Student: Which surface of the target does this nanobody cover? The target is a polyhydroxyalkanoic acid system protein from Fervidobacterium.

Target sequence: MTIRKEYVHSCEPEKLYEVAMKEAEPYISKFNVKISRISENIFEAKVSIFGKGTIEVQKDRIIITVDSSFLGMPGMKEKVEEMIDKYMTELIEKCKAQQ

Starting binder: QVQLVESGGGLVQAGDSLRLSCAASGRTSSKDATGWFRQALGKEREFVAVISLSTGSTYYTDSVKGRFTISRDNAKNTVYLQMNSLKPEDTAVYYCARFYDPLVDDNPDGLGEAYWGQGTQVTVSS

The predicted pose of the binder on its target:
């Protein structure tokens, strides 16, 4: 099962990446998140047993995909979408504030 | 701080049934879920079934729906996987995992925390 979300941003891609990694740092080591670069602007994140996602960073938007068997649980897709919206909105605002 | 022990695996014929058990010990939470995963030789570990330990809600991967049933006995801190109508493609090492149920526990720190058992081999001959 999959989720796909797009978010408009006005950050330089390199700055957005820098802010995103800093915000994620406490969780990467604590939860053994595995981040891999698939291509120049696409990253894959594996989060334990819950699944994997991709993060594609374009000039003016970010595209998030999530692929997890758990998304079929009643209410799970909506919960994950809500979490992604919250974190991405906060990330984009933080990156904008830092120019 | 949680230990999981799987049992009930073995060698059976196609069409047979097996029941796997996942007994938990140590510090546990009623807000957990328990899932079964399997890994066939040369393949990645894949999801099989999950049960919420607080609500009893269940979910199954498509290939096992109607054949496998996950259940819980909270008094024994044990989760079961009843596997009926077994097929050769069900051959794998079966693992249970215990983790915070994100639908019940709104704790972001719980997303990556999972405890795994040692695995139990299930082999289904044709």

Tutor: It covers a largely hydrophobic patch of strand, loop and helix, bordered by lysines, using CDR2, CDR3 and several framework aromatics. The structures are computed rather than measured, so every binding effect is a prediction too. Numbering is sequential along each chain, not by an antibody scheme.

Student: In the first trial, does A114F push affinity up or down?

Tutor: Up, by a large predicted margin. In CDR3, Ala114 touches only target Ile49, whereas phenylalanine also reaches Phe31 as the pose shifts. The ring probably buries more hydrophobic surface. This becomes the baseline, the best design so far, on which the next substitution is made.

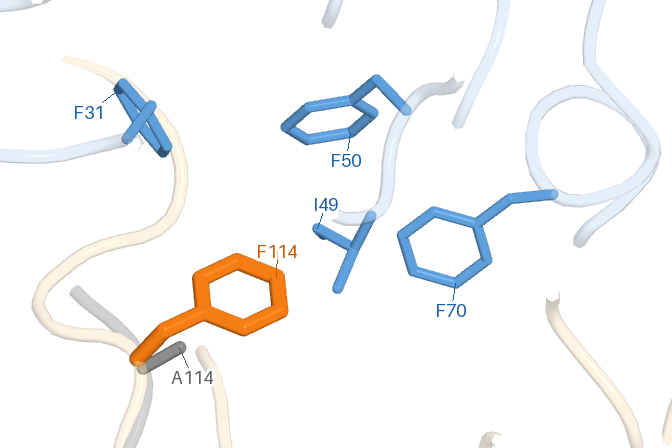
A114F near target Phe31 and Ile49, with the old binder laid onto the new pose, the old side chain gray, the new one orange and target residues blue. Dashes in these pictures mark polar contacts in a single prediction; the description keeps to bonds found in a majority of the models.

Student: Would L103F disrupt binding?

Tutor: Yes, predicted binding is badly disrupted. Leu103 in CDR3 rests against target Pro74 and Gly75. With phenylalanine the binder cannot be placed reliably, so there are no new contacts to explain the loss.

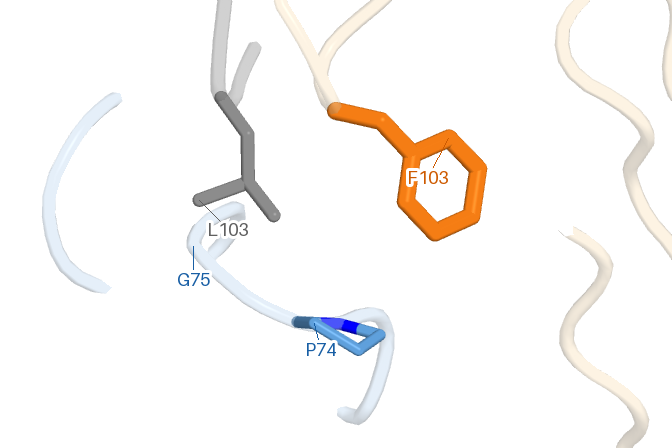
L103F beside target Pro74 and Gly75.

Student: Say we engineer Y59L into the binder. Gain, loss, or no real change?

Tutor: A large predicted loss. Tyr59 in CDR2 lies along target Gly72, Met73 and Pro74. Leucine trades Pro74 for Phe70, and the binder shifts. A broad ring may suit this loop better than a branched side chain.

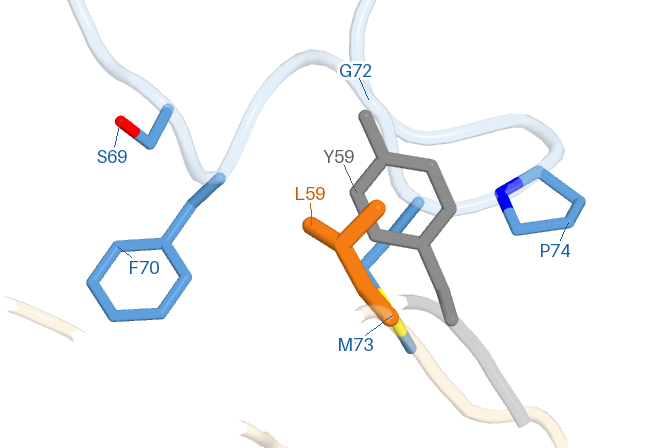
Y59L with target Phe70, Gly72, Met73 and Pro74.

Student: Which direction does affinity move with A33N?

Tutor: Sharply downward, in the prediction. This CDR1 position only grazes target Met73 with either side chain. The pose changes and binder Phe99 and Pro102 lose Met73, but the direct contacts don't explain the drop.

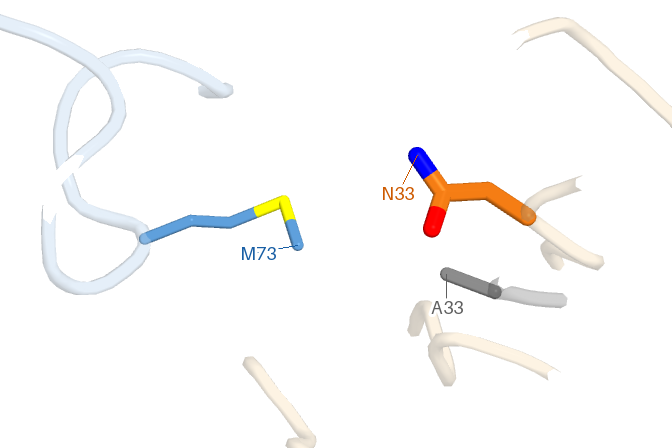
A33N near target Met73.

Student: How would P102L, L103F and G112F together change engagement with the target?

Tutor: They are predicted to weaken it greatly. In CDR3, Pro102 touches target Met73, Gly75, Met76 and Lys79, while leucine meets Lys79 and Met83. Binder Phe103 exchanges target Pro74 for Met76 and Lys79. Binder Phe112 meets target Tyr27 and Phe31, replacing glycine's backbone hydrogen bond to Lys30. No single substitution can be blamed.

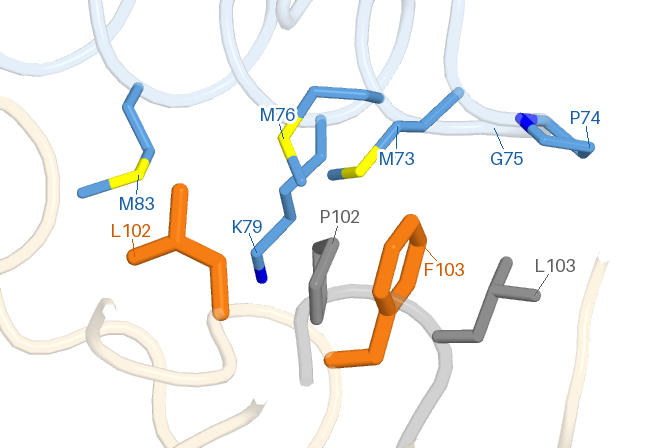
P102L and L103F near target Gly75, Met76, Lys79 and Met83.

Student: Give a verdict on F114S: tighter, looser, or the same?

Tutor: Much looser, as modelled. Serine gives up the ring's packing against target Phe31 and Ile49 and only brushes Ser48 and Ile49. That suggests this position needs hydrophobic bulk. The baseline still carries only A114F.

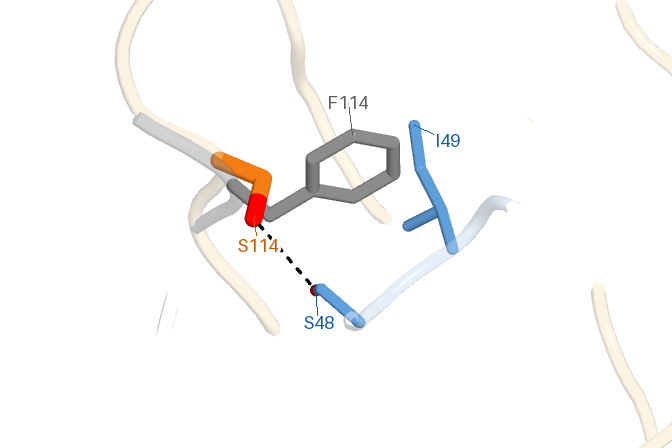
F114S near target Ser48 and Ile49, with the old binder laid onto the new pose.

Student: Do L103F, G110N, G112F and F114V push affinity up or down?

Tutor: Up, the prediction says, and all four enter the baseline. Binder Phe112 replaces the backbone bond to target Lys30 with packing against Tyr27, Phe31, Val47, Phe50 and Met83. Binder Val114 keeps target Ile49 but loses Phe31, and position 103 moves from target Pro74 and Gly75 to Met73. Binder Asn110 has no lasting contact, where glycine skims target Lys79 and Met83. Filling that hydrophobic cluster plausibly helps, though this trial doesn't isolate it.

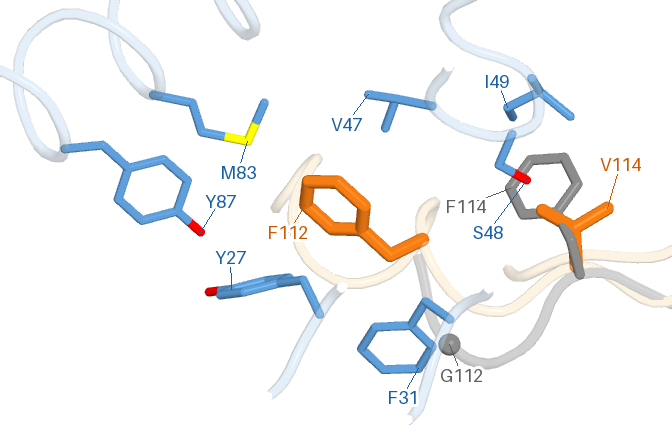
G112F and F114V near target Tyr27, Phe31, Val47 and Ile49, with the old binder laid onto the new pose.

Student: Would Y59L, P102G, D109F and F112I disrupt binding?

Tutor: Yes, severe disruption is predicted. Binder Leu59 loses tyrosine's hydrogen bond to the target's Gly72 backbone, and Gly102 loses proline's contacts with target Phe70 and Met73. Also in CDR3, Phe109 finds nothing to replace aspartate's hydrogen bond to target Tyr87, while Ile112 merely grazes target Phe31. Any of these losses could matter.

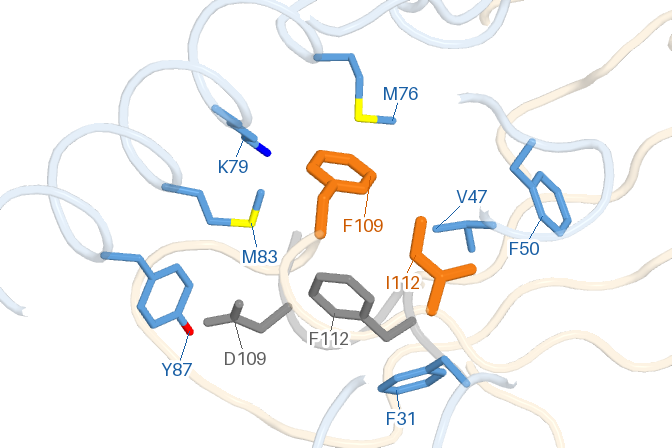
F112I and D109F with target Phe31, Val47, Met83 and Tyr87.

Student: Say we introduce L53W, P102L and D109A. Gain, loss, or no real change?

Tutor: A large computed loss. Position 53 in CDR2 makes no steady contact either way. Binder Leu102 leaves target Phe70 and Met73 for Phe50, Met83 and a backbone hydrogen bond with Lys79. Binder Ala109 swaps the bond to target Tyr87 for contact with Tyr27. These exchanges reveal no clear cause.

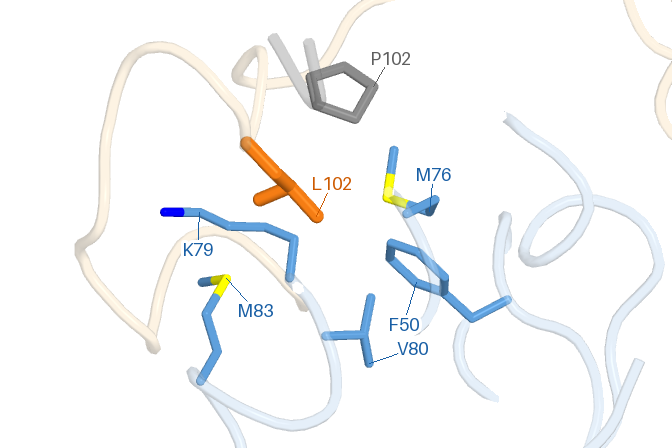
P102L near target Phe50, Lys79 and Met83, with the old binder laid onto the new pose.

Student: Which way does affinity move with V114H?

Tutor: Far downward, as predicted. Histidine keeps valine's contact with target Ile49, adds Phe31 and hydrogen bonds to Ser48, so added contacts are no guarantee. Partly burying a polar ring here may cost more than the bond repays.

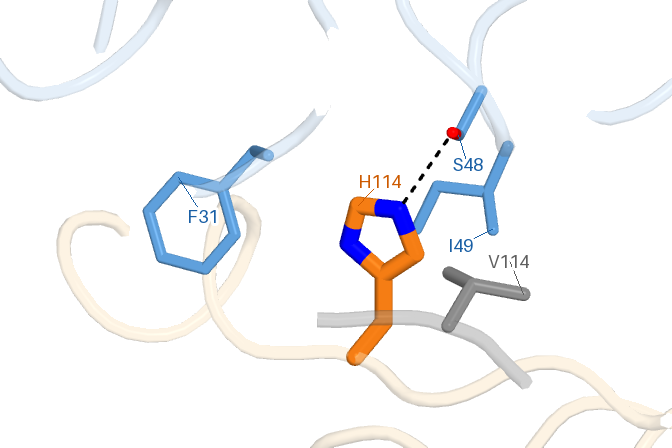
V114H with target Phe31, Ser48 and Ile49.

Student: How would P102E, P108L and F112W change engagement?

Tutor: They greatly weaken modelled engagement. Binder Glu102 leaves target Phe70 and Met73 for Lys79, and Leu108 in CDR3 trades target Lys79 for Glu82 and Lys86. Binder Trp112 stays in the hydrophobic cluster, losing target Phe50 but hydrogen bonding to Tyr87. Removing two prolines might loosen CDR3, but the effects can't be separated.

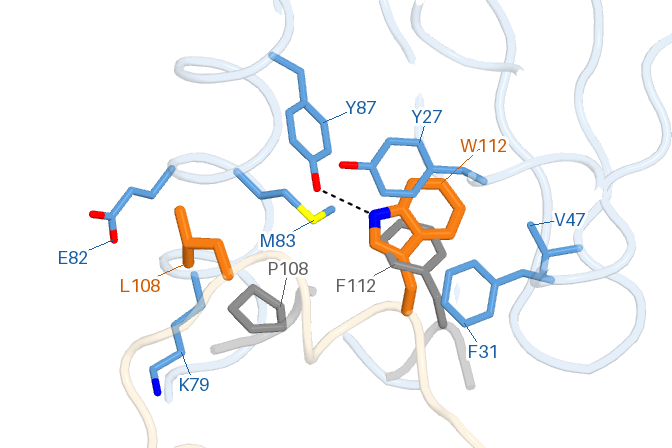
F112W and P108L near target Tyr27, Phe31, Glu82, Met83 and Tyr87.

Student: Your verdict on Y59H, P102L, P108L and F112L: tighter, looser, or the same?

Tutor: Much looser, by prediction. Of tyrosine's partners, binder His59 keeps only target Pro74. Binder Leu102 moves to target Met76, Leu108 trades target Lys79 for Tyr27 and Tyr87, and Leu112 loses target Phe50 and Met83. Reduced packing at 59 and 112 may contribute.

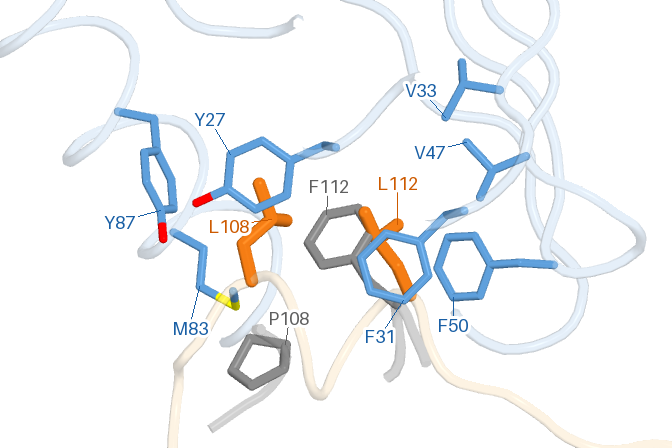
F112L and P108L with target Tyr27, Phe31, Val47, Met83 and Tyr87.

Student: Do Y59E, D106E and E113A push affinity up or down?

Tutor: Down, with a large expected drop. Binder Glu59 holds only target Pro74, losing Met73 and the Gly72 bond. In CDR3, Glu106 loses aspartate's salt bridge to target Lys79 despite having the same charge, while position 113 touches target Phe31 either way. The lost polar bonds are plausible causes.

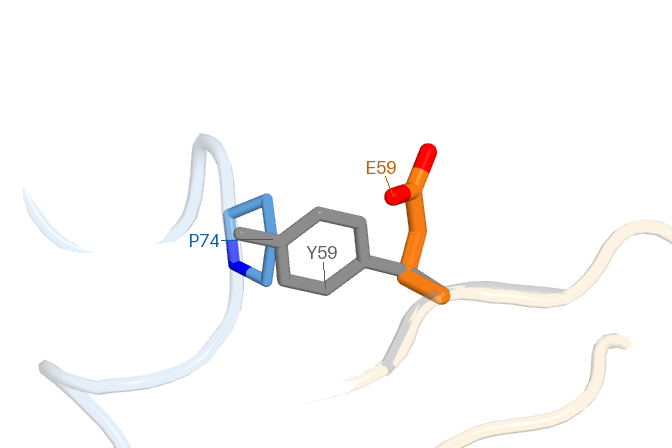
Y59E beside target Pro74, with the old binder laid onto the new pose.

Student: Would Y100P, P102L and D109A disrupt binding?

Tutor: No, they enhance predicted binding and join the baseline. Binder Leu102 leaves target Phe70 and Met73 for Met83, and Ala109 again exchanges target Tyr87 for Tyr27. Position 100 in CDR3 has no stable contact before or after. The other two substitutions also appear in the losing L53W trial, so proline may shape the loop favorably, or Trp53 may be harmful there.

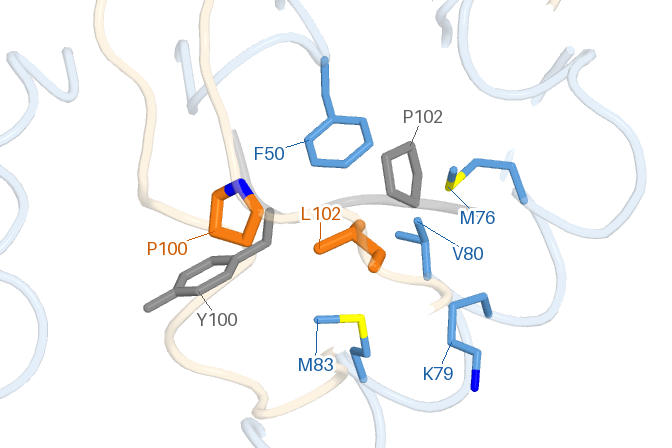
P102L and Y100P with target Met76, Lys79 and Met83, the old binder laid onto the new pose.

Student: Say we make F112G. Gain, loss, or no real change?

Tutor: A large predicted loss. In this baseline, binder Phe112 sits against target Tyr27, Val47 and Tyr87. Glycine holds none of them, and the pose shifts. As a lone substitution, it suggests that the ring is an anchor.

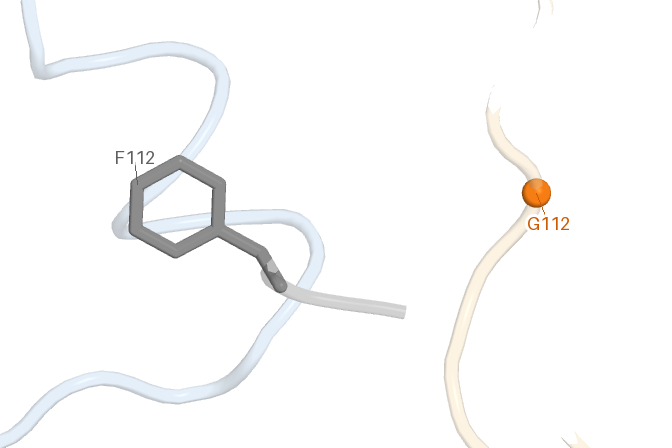
F112G, with the old binder laid onto the new pose and no target residue close enough to draw.

Student: Which direction does affinity move with F112W?

Tutor: Upward, in the prediction, so it is kept. Tryptophan retains target Tyr27, Val47 and Tyr87 and adds Ala24 and Val33, probably filling the site more completely. Its earlier loss alongside P102E and P108L may reflect those partners or the different baseline.

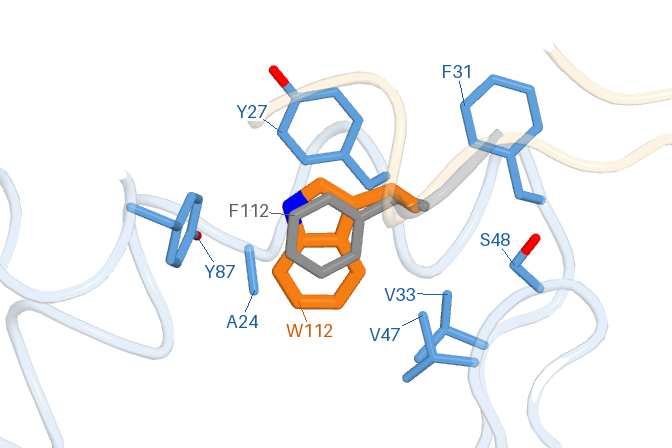
F112W among target Ala24, Tyr27, Val33, Val47 and Tyr87.

Student: Which design is best overall?

Tutor: That last one, which has a confidently modelled interface and is predicted to bind far better than the start. It carries Y100P, P102L, L103F, D109A, G110N, G112W and A114V, all in CDR3.

Final binder: QVQLVESGGGLVQAGDSLRLSCAASGRTSSKDATGWFRQALGKEREFVAVISLSTGSTYYTDSVKGRFTISRDNAKNTVYLQMNSLKPEDTAVYYCARFPDLFVDDNPANLWEVYWGQGTQVTVSS

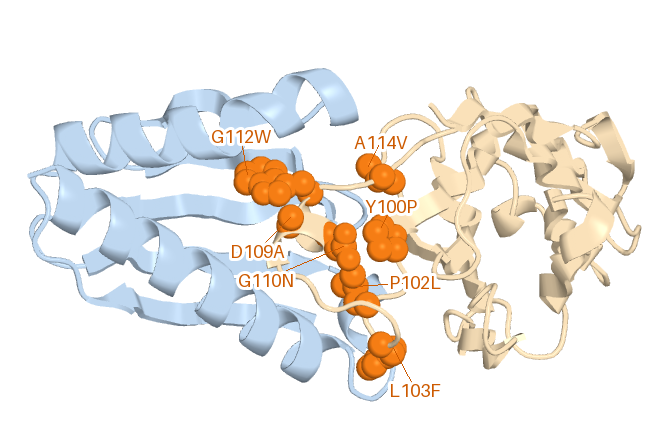
The final complex, with the target pale blue, the binder pale orange and side chains that differ from the start as orange spheres.

Student: So what does this target want from a binder?

Tutor: The predictions favor a large aromatic at binder position 112, facing target Tyr27, Val47 and Tyr87. They also favor a hydrophobic residue at 114, near target Ser48 and Ile49, and tyrosine at 59, along the target's Gly72 to Pro74 loop.

Binder Phe37, Phe47, Phe99 and Trp116 cover target Ile49 and Phe70, while binder Glu44 and Asp106 form salt bridges with target Lys52 and Lys79, though none is tested alone. Binder Leu102, Phe103 and Ala109 appear in both gains and losses, so their value seems to depend on the surrounding loop.

The predictions argue against glycine at binder position 112, serine or histidine at 114, asparagine at 33, and replacing Tyr59.